The binder covered a patch of small ribosomal subunit protein uS5 where β-strands lie beside an α-helix. The patch offered exposed backbone along a strand, nonpolar side chains on both strands and helix, and several charged residues around them.

Target sequence: MRIDPSTLDLKEKVVFINRVAKVVKGGRNFRFTALVVVGDENGHVGVGTGKSAEIPEAIRKGIEDAKKNLVEVAIVGTTVPHEIYGEFGTGRVLIMPASEGTGVIAGGPVRAVLELAGLNDVRAKSLGSNNPRNMVNATINGLSRLRTVEQIAALRGKTVEEILG

Starting nanobody (VHH) sequence: QVQLQESGGGLVQAGGSLRLSCAASRSVFSSYIMNWYRQPPGMQRELVATILPDGGTQYADSVKGRFTISRDRARNTVYLQMNSLKPEDTGVYYCNAIDYSSGGSDIEQYWGQGTQVTVSS

A model of the two together, with the target as the first chain:
């Protein structure tokens, strides 16, 4: 089910701006791509890309693209319910729970995703590519696959007590 | 509204250095993207360097290793340190600020008046 961005209080972070020189008849043209993460700091986060001749329009397009790609993130208290690896292309990001008061311990692109998802106490390590696009998408991949014990119980047709044993 | 004022331009011989400053009329560093552009004679304006709110920096390939963008939060000032200058670095340098903190509905940008940099061979 697609998440309706109009119901959320979304904030944005521009993670990366890439300039591409394109040689055309009569000179050089430049295009910009903006990698943008949006999130409500309450379990919804998305990533998008925008392209334009002008940076502001690339950012605007990136924001709109990210709103279309929102995912729901399972959060328990201030952290994630369990450890998980996220993958995208050559990007690999390990996301780990952390105790209250730890803060968000992660590199820039990964940190942007975790913060906008609403995680206050979490650790993450980038284990693969340092390409910002791959890092952000790997983080989103990992976050989207998190499950609470209640969600696991529902998927298996069991009670929480049966799962916990 | 944010007002931007560049300074530090001038005439310099090839191989020399200059430091440009861009003073902002109020705090811009928590949510604004700050850029330096340049406009070479007879050419369109081109992006030179960017500093993001989180402190991350990016550079045009033509200036990597020679130019450094930085900021002083206390003085609301962005700098462009330009080393090993070449004649092709000649142009008007503009400071630019992009405010995207309005939730994406209306992204504003602000420009300085520009400062001339001339690199003689």
């Amino acid at each position: 089910m697609r998440i309706d961005p109009s119901t959320l209080d979304l904030k944005e972070k521009v993670v990366f701006i890439n300039r591409v020189a394109k040689v055309v008849k009569g000179g050089r043209n430049f295009r910009f791509t903006a990698l943008v993460v949006v999130g409500d700091e309450n379990g919804h986060v998305g990533v998008g890309t925008g392209k334009s001749a002008e940076i502001p329009e690339a950012i605007r397009k990136g924001i709109e693209d990210a709103k279309k790609n929102l995912v729901e993130v399972a959060i328990v208290g201030t952290t994630v319910p369990h450890e998980i690896y996220g993958e995208f292309g050559t990007g690999r990001v390990l996301i780990m729970p952390a105790s209250e008061g730890t803060g968000v311990i992660a590199g820039g692109p990964v940190r942007a995703v975790l913060e906008l998802a609403g995680l206050n106490d979490v650790r993450a390590k980038s284990l693969g590519s340092n390409n910002p696009r791959n890092m952000v998408n790997a983080t989103i991949n990992g976050l989207s696959r998190l499950r609470t014990v209640e969600q696991i119980a529902a998927l298996r047709g069991k009670t929480v007590e049966e799962i916990l044993g | 509204q944010v007002q931007l004022q560049e300074s530090g331009g001038g005439l310099v011989q090839a191989g020399g250095s200059l430091r440009l400053s861009c003073a902002a009329s109020r705090s811009v560093f928590s949510s604004y993207i700050m850029n330096w552009y340049r406009q070479p004679p007879g050419m369109q304006r081109e992006l030179v360097a960017t500093i993001l709110p989180d402190g991350g920096t990016q550079y045009a390939d033509s200036v990597k290793g020679r130019f450094t963008i930085s900021r002083d939060r206390a003085r609301n000032t962005v700098y462009l340190q330009m080393n090993s200058l070449k004649p092709e670095d000649t142009g008007v340098y503009y400071c630019n600020a992009i405010d995207y903190s309005s939730g994406g509905s209306d992204i504003e940008q602000y420009w300085g008046q520009g400062t001339q940099v001339t690199v003689s061979s």

Residues are numbered sequentially along each chain, not by an antibody scheme. All structures and outcomes here were computed, and none was checked by experiment.

## Mutant 1: position 107

The first mutant had tyrosine in place of Ile107, a CDR3 residue that rested on the target's helix at Pro56, Ile59 and Arg60. In the model, this appeared to leave the binder far worse at binding. No reliable pose emerged, perhaps because the long aromatic side chain could not fit where isoleucine had. The starting design was retained.

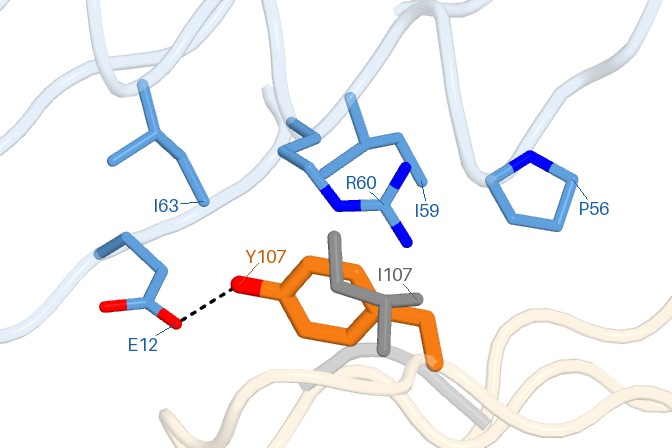
Tyrosine in place of Ile107 near target Pro56, Ile59 and Arg60, with the old side chain gray, the new one orange and target residues blue. Here and below, any dashes link polar atoms that lie close in one sampled model; the description keeps to bonds found in a majority of the models.

## Mutant 2: positions 54 and 102

Asparagine went in place of Asp54 in CDR2, and glycine in place of Ser102 in CDR3. Neither original residue touched the target consistently. This variant's predicted binding outperformed the starting design's, making it the best design so far.

Asn54 hydrogen-bonded to the backbone of target Val15, while Gly102 made no steady contact. Binder Leu52 also took over from Gln58 in packing against target Phe16. An amide can donate a hydrogen bond where a carboxylate cannot, a plausible advantage, but the two changes were never tested apart.

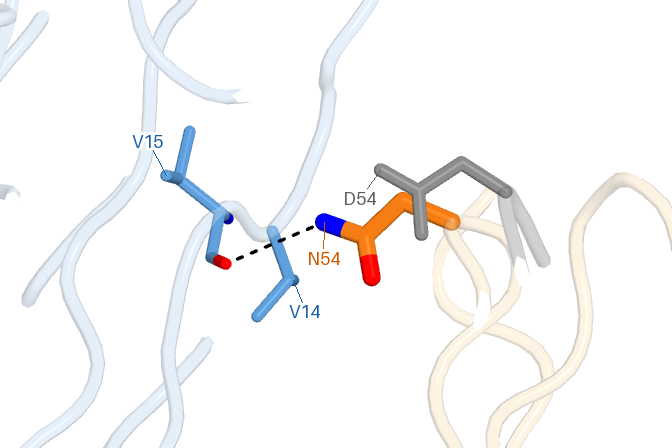
Asparagine in place of Asp54, beside target Val14 and Val15.

## Mutant 3: position 54

Glycine in place of Asn54 removed the side chain bonded to target Val15. The binder bearing it was predicted to fall far below the best design so far, with no dependable pose, and Asn54 stayed. The lost bond may have mattered, but aspartate had managed without it, so glycine may also have loosened the loop.

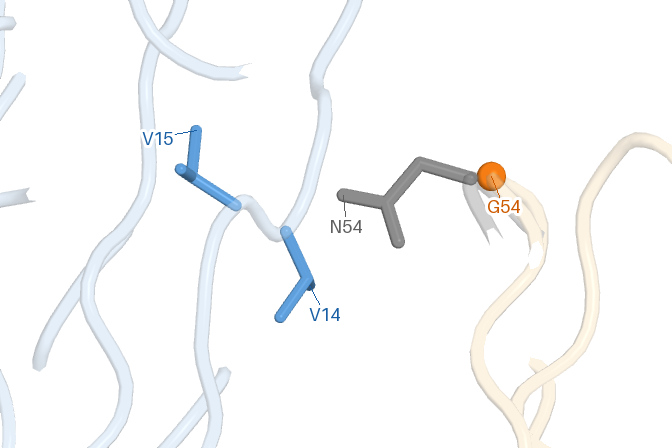
Glycine in place of Asn54, overlaid on the earlier pose near target Val14 and Val15.

## Mutant 4: position 103

Asparagine went in place of Gly103, a CDR3 residue that only grazed target Glu12, Ile63 and Lys67. Modelled binding appeared no better or worse. Asn103 formed a hydrogen bond with target Lys67 involving backbone, but such a peripheral bond may merely replace one with water. Glycine was kept.

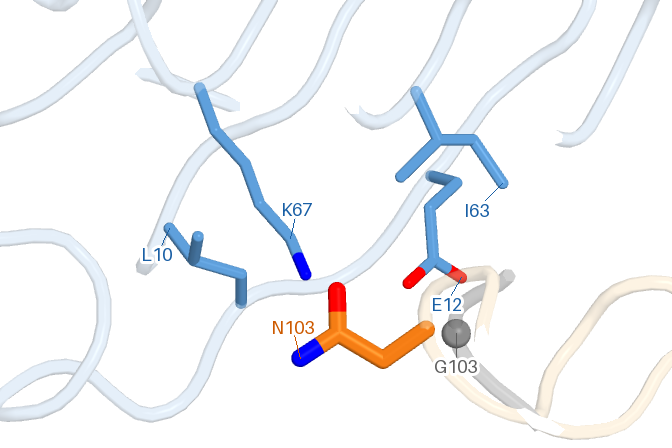
Asparagine in place of Gly103, with target Glu12, Ile63 and Lys67.

## Mutant 5: position 100

Tryptophan went in place of Tyr100 in CDR3. The tyrosine lay against target Glu12, Lys13, Val14 and Ile59 and hydrogen-bonded to the Val14 backbone. The variant's computed binding badly underperformed the best design so far, and it was dropped. No convincing pose was found. Tryptophan is larger and lacks the hydroxyl, so it probably could not reproduce both fit and bond.

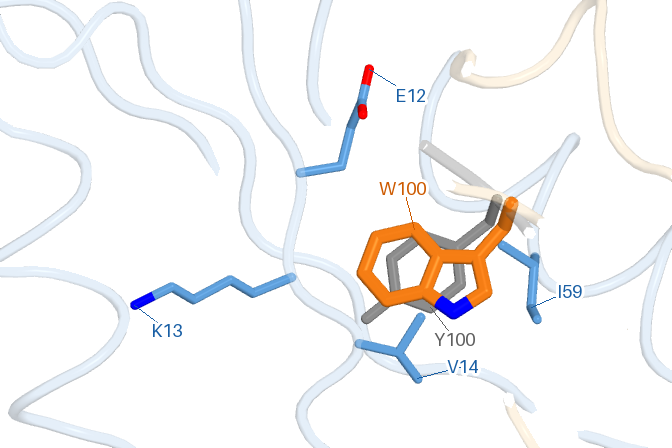
Tryptophan in place of Tyr100, among target Glu12, Lys13, Val14 and Ile59.

## Mutant 6: position 52

Arginine went in place of Leu52, which packed from CDR2 onto target Phe16 and Ile17. This binder was predicted to do much worse and was discarded. Its placement was uncertain, but a long, charged side chain would be a poor match for those two nonpolar residues.

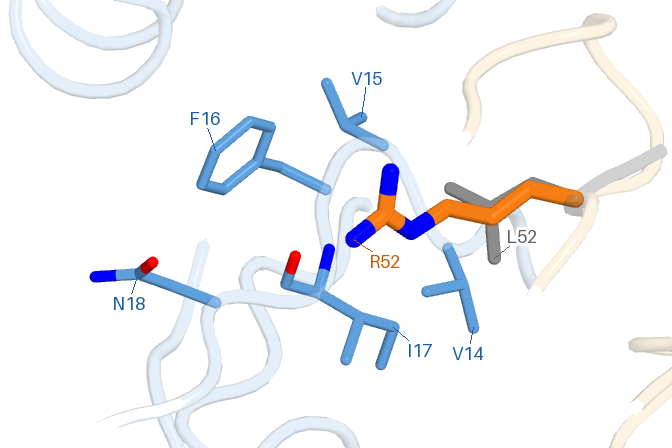
Arginine in place of Leu52, overlaid on the earlier pose near target Phe16 and Ile17.

## Mutant 7: position 107

Histidine went in place of Ile107, still seated on target Pro56, Ile59 and Arg60. In the model, binding appeared far weaker, with no settled pose, so isoleucine remained. Two different rings had now fared poorly here, suggesting a preference for a compact aliphatic side chain.

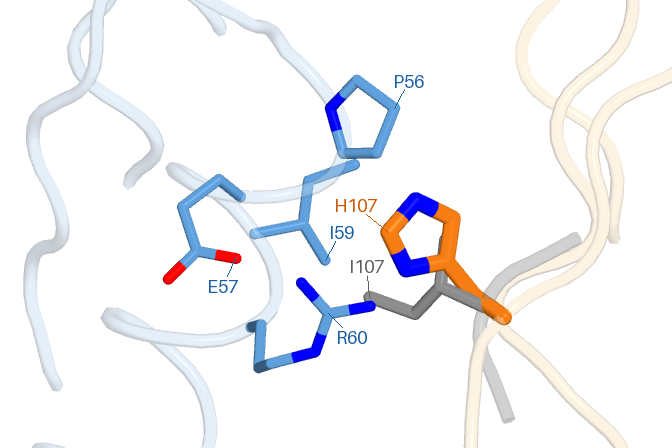
Histidine in place of Ile107, overlaid on the earlier pose near target Pro56, Ile59 and Arg60.

## Mutant 8: positions 98 and 104

This mutant had valine in place of Ile98 and glutamate in place of Gly104, both in CDR3. Ile98 packed on target Ile55 and Pro56, while Gly104 brushed target Arg60 and Ile63. Predicted binding paralleled that of the best design so far, and neither change was adopted.

Val98 kept Pro56 but lost Ile55. Glu104 lay against target Arg60, Ile63 and Glu64 and formed a salt bridge with Lys67, and binder Leu47 gained a backbone hydrogen bond with target Arg19. Gains and losses may have cancelled, or each may have been small.

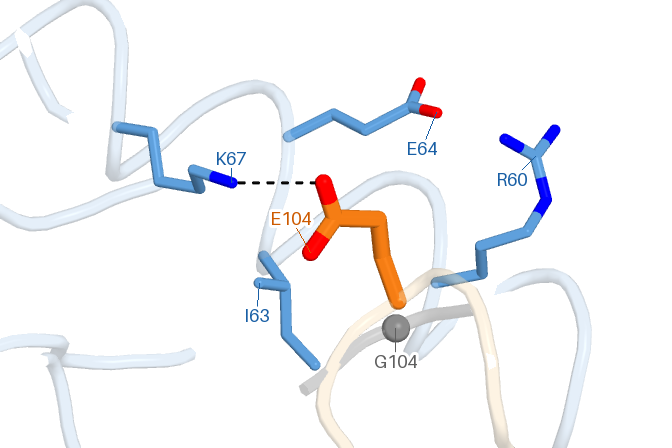
Glutamate in place of Gly104, with target Arg60, Ile63, Glu64 and Lys67.

## Mutant 9: position 35

Lysine went in place of Asn35, a CDR1 residue in light contact with target Ile55. The binder bearing it fell far behind in the prediction, lacked a credible pose and was set aside. Even a lightly touching residue may have little room, and lysine would bring length and charge to a nonpolar spot.

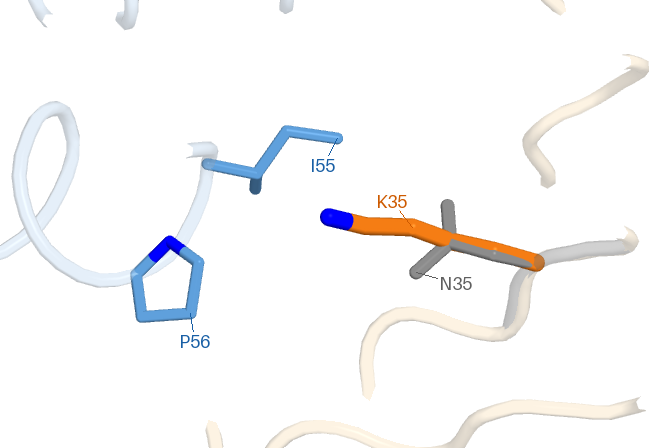
Lysine in place of Asn35, overlaid on the earlier pose near target Ile55 and Pro56.

## Mutant 10: position 104

Alanine went in place of Gly104, which skimmed target Arg60 and Ile63. In the model, this appeared to leave the binder better at binding, and it was carried forward.

Ala104 packed on target Ile63 and Glu64, and binder Gln58 gained a hydrogen bond to target Asn18. A methyl group may fill a small gap and steady the loop. Glutamate had also reached the helix, but its charge or the accompanying Val98 may have offset any benefit.

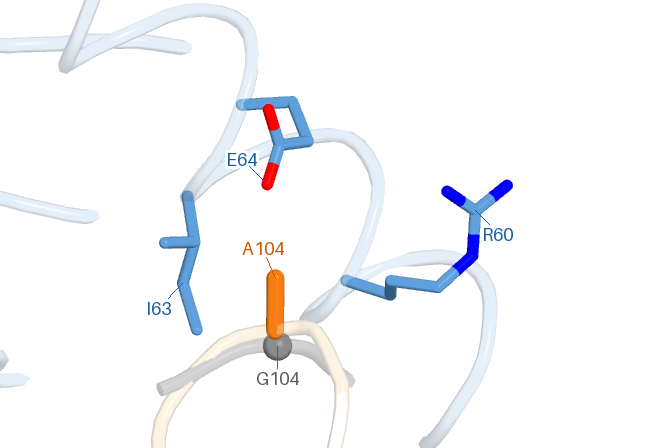
Alanine in place of Gly104, facing target Arg60, Ile63 and Glu64.

## Mutant 11: position 101

Alanine went in place of Ser101, a CDR3 residue that scarcely reached target Glu12. The variant's predicted binding matched the best design so far, and serine stayed. Alanine touched Glu12 just as lightly, and binder Gln58 lost its bond to target Asn18. Apparently neither that bond nor the serine hydroxyl contributed much.

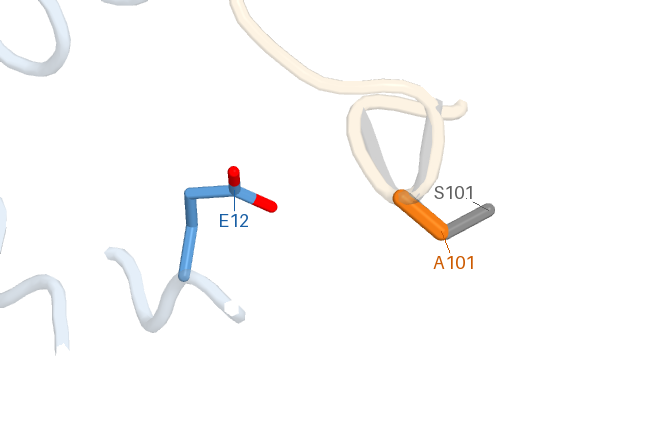
Alanine in place of Ser101, near target Glu12.

## Mutant 12: position 58

Leucine went in place of Gln58 in CDR2. The glutamine hydrogen-bonded to the backbone of target Ile17, and both bonded to and packed against Asn18. The binder bearing leucine was predicted to outperform the best design so far, and replaced it.

Leu58 packed on target Asn18, Arg19 and Phe32, while binder Ile33 lost contact with target Ile17. Covering an aromatic ring and the aliphatic stem of arginine was probably worth more than the hydrogen bonds given up.

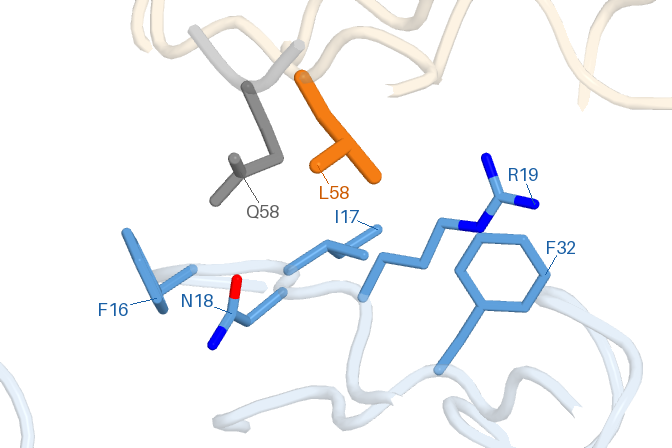
Leucine in place of Gln58, with target Ile17, Asn18, Arg19 and Phe32.

## Mutant 13: position 101

Leucine went in place of Ser101, still at the fringe of target Glu12. Modelled binding appeared essentially unchanged, and leucine was not kept. It too made only glancing contact, while binder Ala104 lost some packing on target Arg60. With three side chains faring alike, this position probably faced mostly solvent.

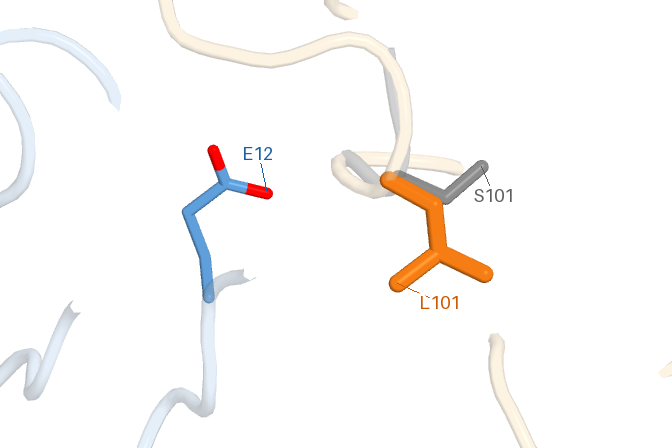
Leucine in place of Ser101, near target Glu12.

## Mutant 14: position 98

Arginine went in place of Ile98, which sat on target Ile55 and Pro56. The variant's computed binding fell far short of the best design so far, without a trustworthy pose, so isoleucine stayed. Valine had been tolerated in a double mutant, suggesting that this nonpolar site accepted a smaller aliphatic group more readily than a large, charged one.

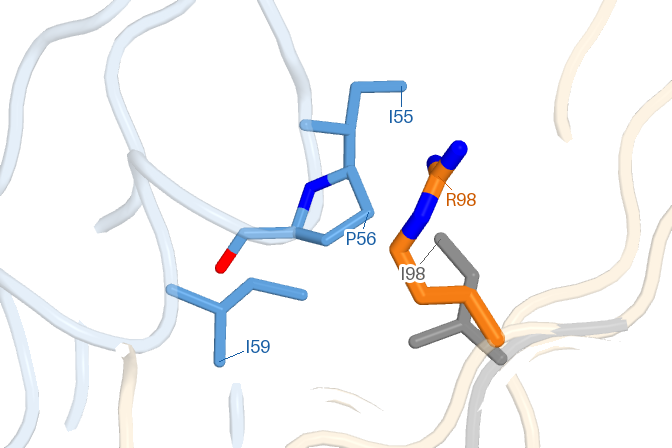
Arginine in place of Ile98, overlaid on the earlier pose near target Ile55 and Pro56.

## Mutant 15: positions 33 and 98

Phenylalanine went in place of Ile33, which packed from CDR1 on target Val14 and Ile59, and asparagine in place of Ile98, over target Ile55 and Pro56. This binder was predicted to underperform severely and was not retained. No clear pose emerged. Crowding by the ring, polarity from the amide, or both could have been responsible.

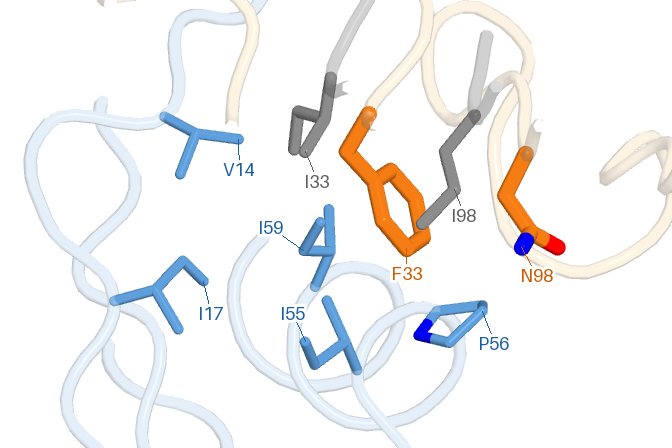
Phenylalanine in place of Ile33 and asparagine in place of Ile98, with target Val14, Ile55, Pro56 and Ile59.

## Mutant 16: positions 107 and 109

Aspartate went in place of Ile107, then packing on target Ile59 and Arg60, and tryptophan in place of Gln109, a CDR3 residue against target Pro56. In the model, the pair left binding far worse, and neither was kept.

The binder adopted a different pose, with Asp107 salt-bridged to target Lys125 and Trp109 against target Leu127. Either change could have spoiled the original fit, and the new contacts evidently did not compensate.

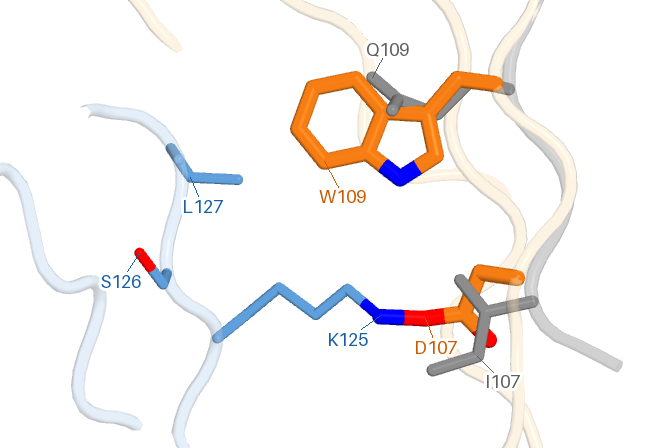
Aspartate in place of Ile107 and tryptophan in place of Gln109, with the old binder overlaid on the new pose near target Lys125 and Leu127.

## The resulting design and its target

The best design overall was mutant 12, carrying Asn54, Leu58, Gly102 and Ala104. Its predicted binding was far better than the starting design's, and its interface was modelled with confidence.

Final sequence: QVQLQESGGGLVQAGGSLRLSCAASRSVFSSYIMNWYRQPPGMQRELVATILPNGGTLYADSVKGRFTISRDRARNTVYLQMNSLKPEDTGVYYCNAIDYSGGASDIEQYWGQGTQVTVSS

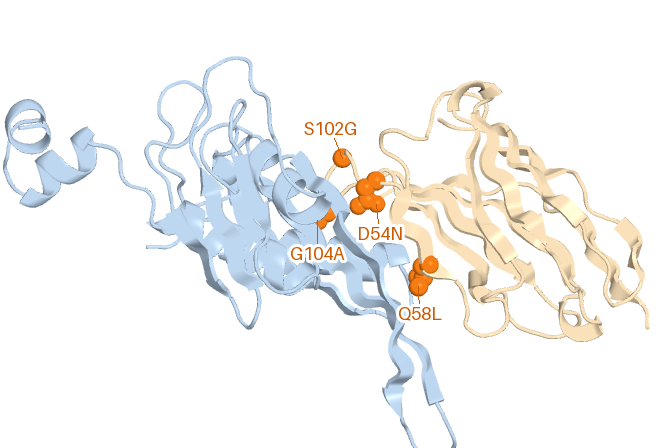
The final complex, with the target pale blue, the binder pale orange and the side chains that differ from the start as orange spheres.

The predictions favored aliphatic side chains over the target's nonpolar surface. On the strands, binder Leu52 covered Phe16 and Ile17, and Leu58 reached Phe32. On the helix, binder Ile98 covered Ile55 and Pro56, Ile107 covered Ile59 and Arg60, and the small Ala104 met Ile63. Binder Ile33 and framework Leu47 spanned strand and helix, although neither was tested alone.

Polar groups were favored where they met the target's strand backbone, with binder Tyr100 at Val14 and Asn54 at Val15. Changes at binder positions 101 and 103 made little predicted difference. The predictions argued against long, charged side chains at binder positions 35, 52 and 98, rings at 107, tryptophan at 100 and glycine at 54.